Minibinder edits against the thioesterase PaaI

The target is PaaI, an acyl-coenzyme A thioesterase from Myxococcota that contains an HGG motif. The binding site combines its N-terminal segment, a loop bearing a phenylalanine, and a helical face of mostly hydrophobic residues around an arginine. All structures and binding effects described here are computed predictions rather than measurements.

Target sequence: MKLGIETLRDPTRVLDMWKSLSAKTFGKQLFARAISLAVPYTGSISPLVLELEAGRAKVQMRDRWGVRNHLRCVHAVALMNLGEAVTGLAVMSLLPPGARGIVRELAMEYVKKARGTITGDAQVQIPEGPGTHEFEVTGELRNSIGEVVARVRARWRIDVPEAGVANAETGAAAAS

Starting design, a 73-residue minibinder: DDYKDAEFLMYKDRILKDGKPARVDAYALKDGKRALAVLKDKKTGKVLKKVKLDMDEFYDAITDDDLRNRIFN

In the starting design, the binder's first strand runs along the target's N-terminal segment and loop, while its first helix lies against the helical face. Each mutant is made from, and compared with, the best design so far, called the parent.

The first mutant carries Y11H and D60T. Binder Tyr11, on the first strand, rests against target Lys2, Leu3 and Gly4 and makes backbone hydrogen bonds with Leu3 and Ile5. Asp60, on the first helix, forms a salt bridge with target Arg33. On this prediction, the pair would make binding much weaker, and the parent stays. The mutant has no reliable bound position. A smaller ring and a lost charge could both contribute.

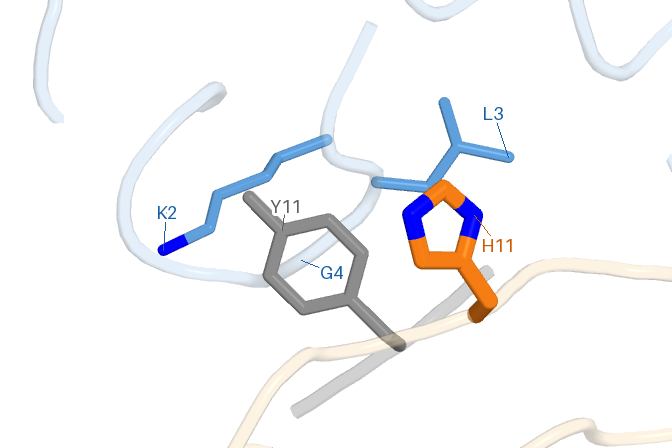
Y11H beside target Lys2, Leu3 and Gly4, with the old side chain gray, the new one orange and target residues blue. The close-ups each come from a single predicted structure, whose polar contacts are dashed; the discussion ignores those that don't recur across predictions.

E7S and L9F both alter the first strand. Binder Glu7 touches target Lys24 and hydrogen bonds to Thr25, while Leu9 contacts target Lys24 and Leu30. Should the binder carry both edits, its affinity is predicted to fall sharply, so neither is kept. How this mutant would dock is uncertain. Serine may be too short to reach Thr25, and phenylalanine may crowd the space that leucine fills.

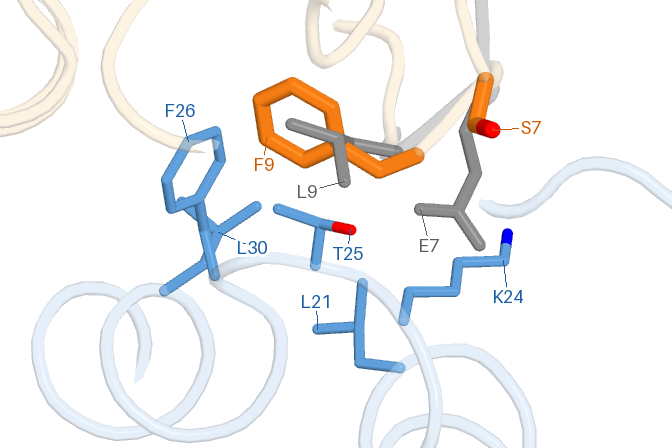
L9F and E7S, overlaid on the parent's pose, near target Lys24, Thr25 and Leu30.

The next mutant pairs L9I with K12L. Binder Leu9 lies against target Lys24 and Leu30, and Lys12, further along the strand, touches target Ile5 and forms a salt bridge with Glu6. By the calculation, these edits probably impair binding, and they are dropped. No dependable contacts emerge. Isoleucine branches closer to the backbone and may fit less well, while leucine at position 12 cannot keep the salt bridge.

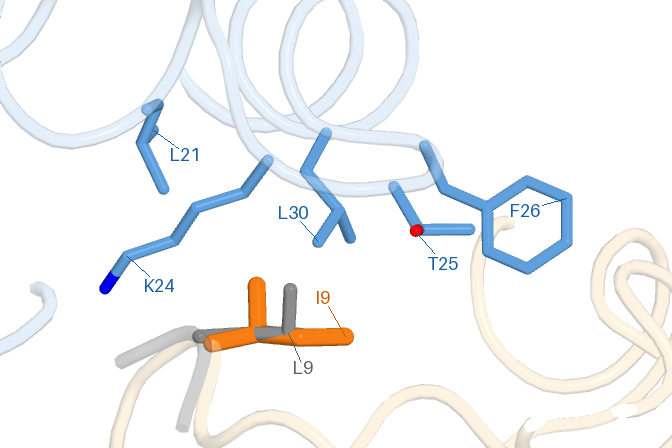
L9I among target Leu21, Lys24, Phe26 and Leu30.

M55S changes a methionine on the binder's first helix that leans on target Phe26. When this edit is modeled, the complex is destabilized, and Met55 stays. Although the mutant's placement is unclear, a likely reason is that small, polar serine cannot cover an aromatic ring as a long, flexible methionine does.

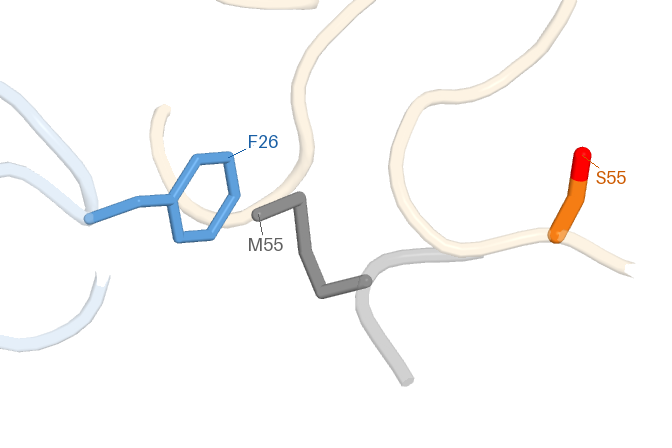
M55S, overlaid on the parent's pose, beside target Phe26.

L9K and K12R replace the binder leucine next to target Lys24 and Leu30 and the lysine next to target Ile5 and Glu6. With both in place, the binder is expected to bind far worse, and the parent is retained. No convincing complex forms in the model. Arginine preserves the charge at position 12, so suspicion falls on putting a positive charge beside target Lys24, though the two edits are not separated.

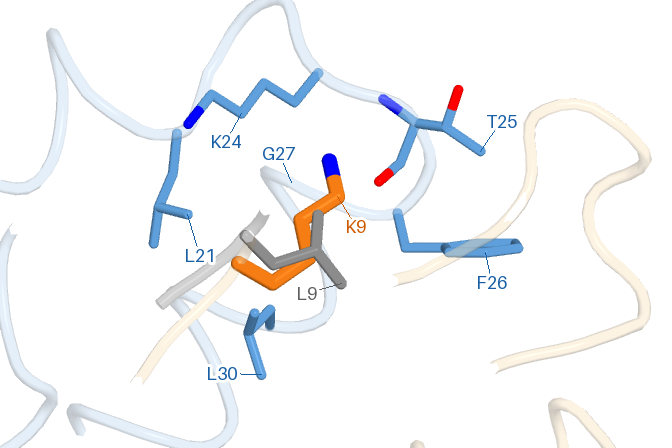
L9K, overlaid on the parent's pose, with target Leu21, Lys24 and Leu30.

E7D shortens the binder glutamate that touches target Lys24 and hydrogen bonds to Thr25, and K33A trims a binder loop lysine that grazes target Phe26. Together they would make predicted binding much weaker, and both are discarded. The bound arrangement is unresolved. Aspartate keeps the charge but may lack the reach, and a cost from K33A cannot be excluded.

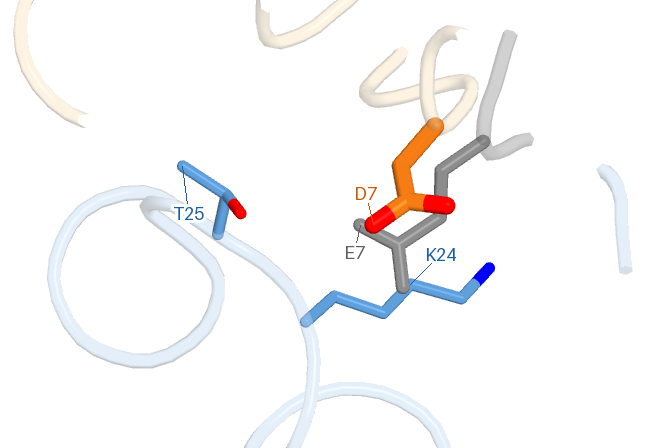
E7D next to target Lys24 and Thr25.

F8Y and K12F come next, both on the first strand. Binder Phe8 lies against target Lys2 and makes a backbone hydrogen bond to Lys24, while Lys12 meets target Ile5 and Glu6. Should the binder carry this pair, its affinity is predicted to rise, and the mutant becomes the parent. Tyr8 keeps the old contacts, and Phe12 touches Ile5 without the salt bridge. Binder Leu9 gains a backbone hydrogen bond to target Lys24, while Ile62 loses touch with target Leu30. The strand may be better seated, though neither edit can take sole credit.

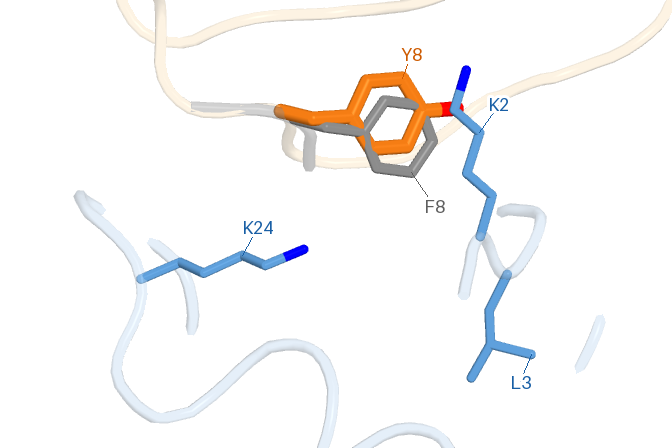
F8Y with target Lys2, Leu3 and Lys24.

L9F, K33R and F58L are combined on this parent. Binder Leu9 contacts target Lys24 and Leu30, Lys33 brushes target Phe26, and Phe58, on the first helix, also meets Leu30. The model suggests that the trio greatly impairs binding, so it is dropped. There are no trustworthy contacts to inspect. Both mutants containing L9F fare badly, which fits crowding at position 9 without proving it.

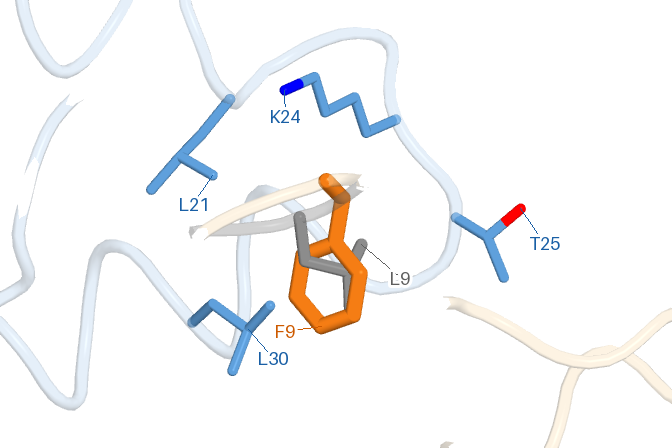
L9F, overlaid on the parent's pose, near target Leu21, Lys24 and Leu30.

Another mutant carries Y8F, K52D and M55N. Binder Tyr8 contacts target Lys2 and Lys24, Lys52 on the fourth strand has no lasting target contact, and Met55 covers target Phe26. When these edits are modeled, the complex is strongly destabilized, and the parent stands. The binder cannot be placed with confidence, so the lost hydroxyl, the charge reversal and the shorter side chain at 55 all remain possible causes.

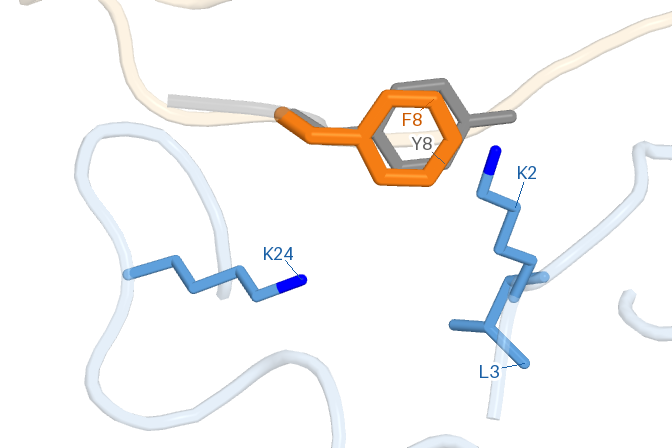
Y8F beside target Lys2, Leu3 and Lys24.

M55N is then paired with Y59T on the first helix. Binder Met55 touches target Phe26, and Tyr59 spreads over target Phe26, Gln29, Leu30 and Arg33. With both edits in place, the modeled binder plausibly binds better, and it becomes the parent. Asn55 still meets Phe26, while Thr59 touches Leu30 and makes a backbone hydrogen bond to Arg33. Removing the bulky tyrosine may let the helix settle more comfortably.

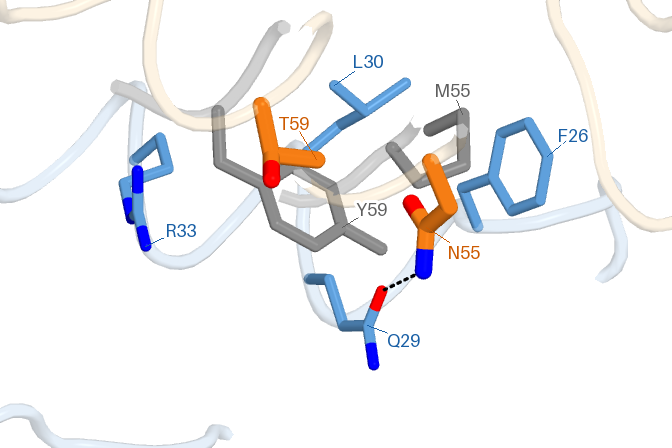
Y59T and M55N facing target Phe26, Gln29, Leu30 and Arg33.

G32L adds a side chain to a binder loop glycine that only skims target Thr25 and Phe26. On this prediction, the edit would make binding much weaker, and glycine is kept. The mutant finds no well-defined position on the target. Leucine may collide with the target loop, or the binder loop may need backbone angles that only glycine adopts easily.

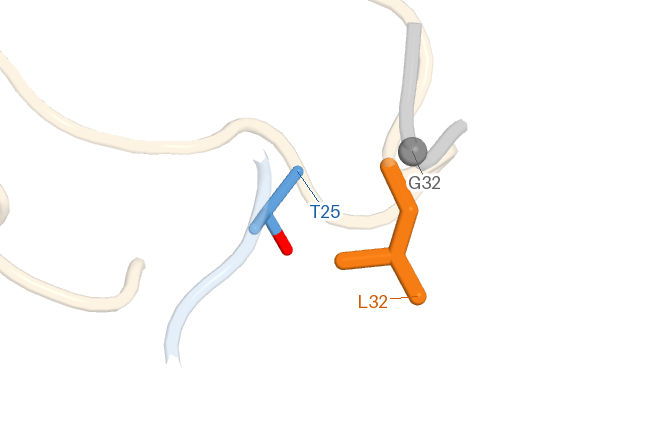
G32L, overlaid on the parent's pose, near target Thr25.

N55M returns methionine to the binder position where asparagine touches target Phe26. Should the binder carry it, affinity is expected to rise, and this mutant is the new parent. Met55 contacts the same ring, presumably with a better hydrophobic match. The design now differs from the F8Y and K12F parent only by Y59T, so the earlier gain appears to come from position 59, despite M55N.

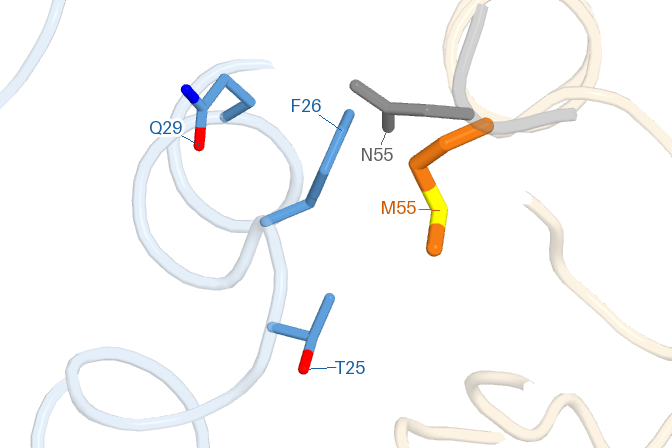
N55M with target Thr25, Phe26 and Gln29.

V47I, T63N and N69D are tried together. Binder Thr63, on the first helix, sits against target Ser36 and Leu37, while Val47 in a loop and Asn69 on the second helix make no persistent target contact. As computed, the set probably impairs binding severely, and it is not kept. Asn63 retains Ser36 but loses Leu37, although binder Met10 picks up target Leu21. Threonine's methyl group may suit Leu37 better than an amide does, but the other edits could act indirectly.

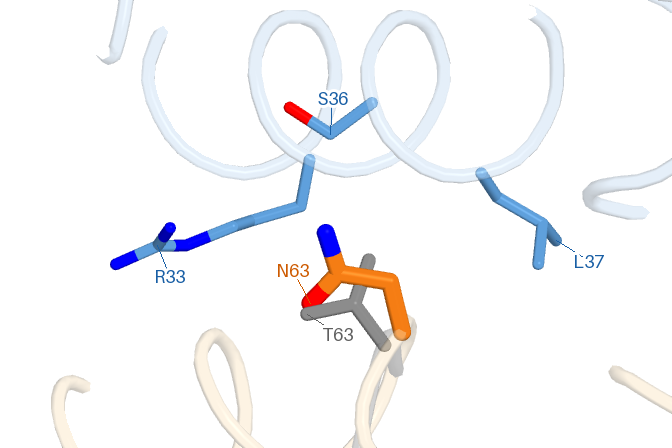
T63N near target Arg33, Ser36 and Leu37.

R14F, D56K and T59L follow. Binder Arg14, on the first strand, has no stable target contact. On the first helix, Asp56 grazes target Phe26, and Thr59 contacts target Leu30 and Arg33. When the three edits are modeled, the complex is stabilized, and all are carried forward. Leu59 lies against Gln29, Leu30 and Arg33 and keeps the backbone hydrogen bond, Phe14 lightly touches target Leu37, and Lys56 has no regular partner.

The strand's contacts also shift. Binder Tyr8 gains a hydrogen bond to the backbone of target Leu3, and Met10 reaches target Gly4 and Ala34. Binder Glu7 loses its hydrogen bonds to target Thr25, and Phe12 leaves target Ile5. Fuller hydrophobic packing by Leu59 is a reasonable explanation, but its share is not isolated.

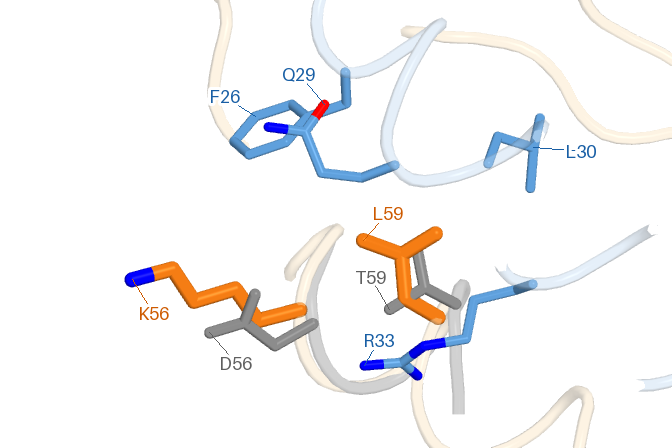
T59L and D56K facing target Phe26, Gln29, Leu30 and Arg33.

M10I and D18S alter the first strand and a loop. Binder Met10 contacts target Gly4, Leu30 and Ala34, whereas Asp18 has no consistent target contact. With these edits in place, the binder is predicted to bind about the same, and the parent stays. Ile10 touches target Gly4 and Ile5. Hydrogen bonds return from binder Glu7 to target Thr25 and from Leu9 to target Lys24, while binder Tyr8, Tyr11 and Phe12 lose links to target Leu3, Glu6 and Leu30, respectively. The gains and losses may cancel.

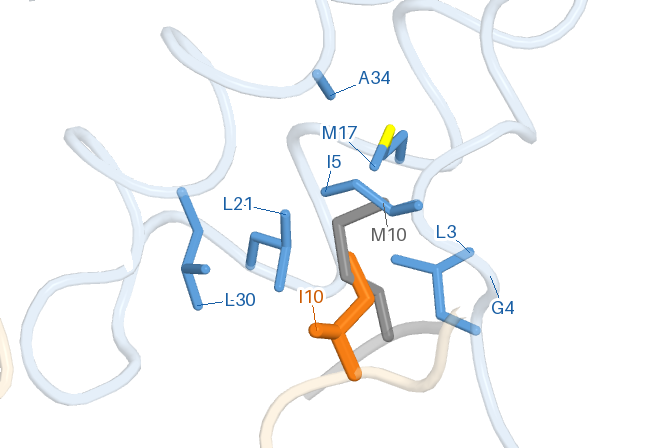
M10I among target Gly4, Ile5, Leu30 and Ala34.

The best design overall carries F8Y, K12F, R14F, D56K and Y59L relative to the start, and its predicted binding is far better, with a confidently modeled interface.

Final design: DDYKDAEYLMYFDFILKDGKPARVDAYALKDGKRALAVLKDKKTGKVLKKVKLDMKEFLDAITDDDLRNRIFN

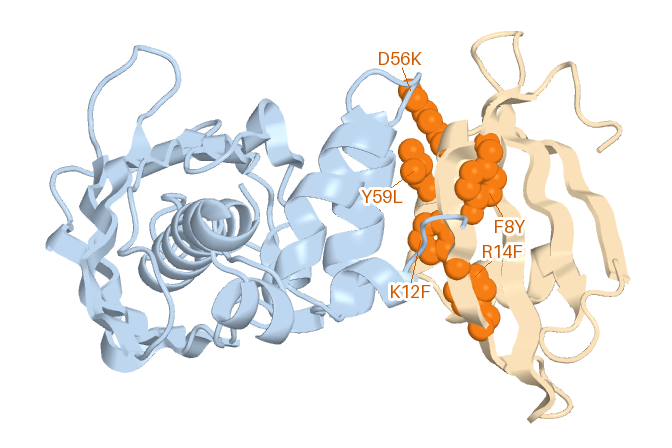
The final complex, with the target pale blue, the binder pale orange and side chains that differ from the start as orange spheres.

Against this target, the predictions favor a strand that pairs through the backbone of binder Tyr11 with target Leu3 and Ile5 and presents mostly aromatic or hydrophobic side chains. Tyr8 lies on target Lys2, Leu9 on target Leu21, Lys24 and Leu30, and Phe12 on target Leu30, Ala34 and Leu37. Position 10 appears to accept methionine or isoleucine. The starting salt bridge to target Glu6 and the hydrogen bonds to Thr25 seem dispensable when other contacts compensate.

On the binder helix, the predictions favor methionine at 55 against target Phe26 and something smaller than tyrosine at 59, with leucine in the best design. That design also keeps Asp60 paired with target Arg33, and Ile62 and Thr63 against target Leu37. The clearest things to avoid are a short polar residue at binder position 55 and leucine in place of Gly32. Aromatic or charged residues at 9, shorter side chains at 7, histidine at 11, threonine at 60 and asparagine at 63 also look unfavorable, though each is seen only alongside other edits.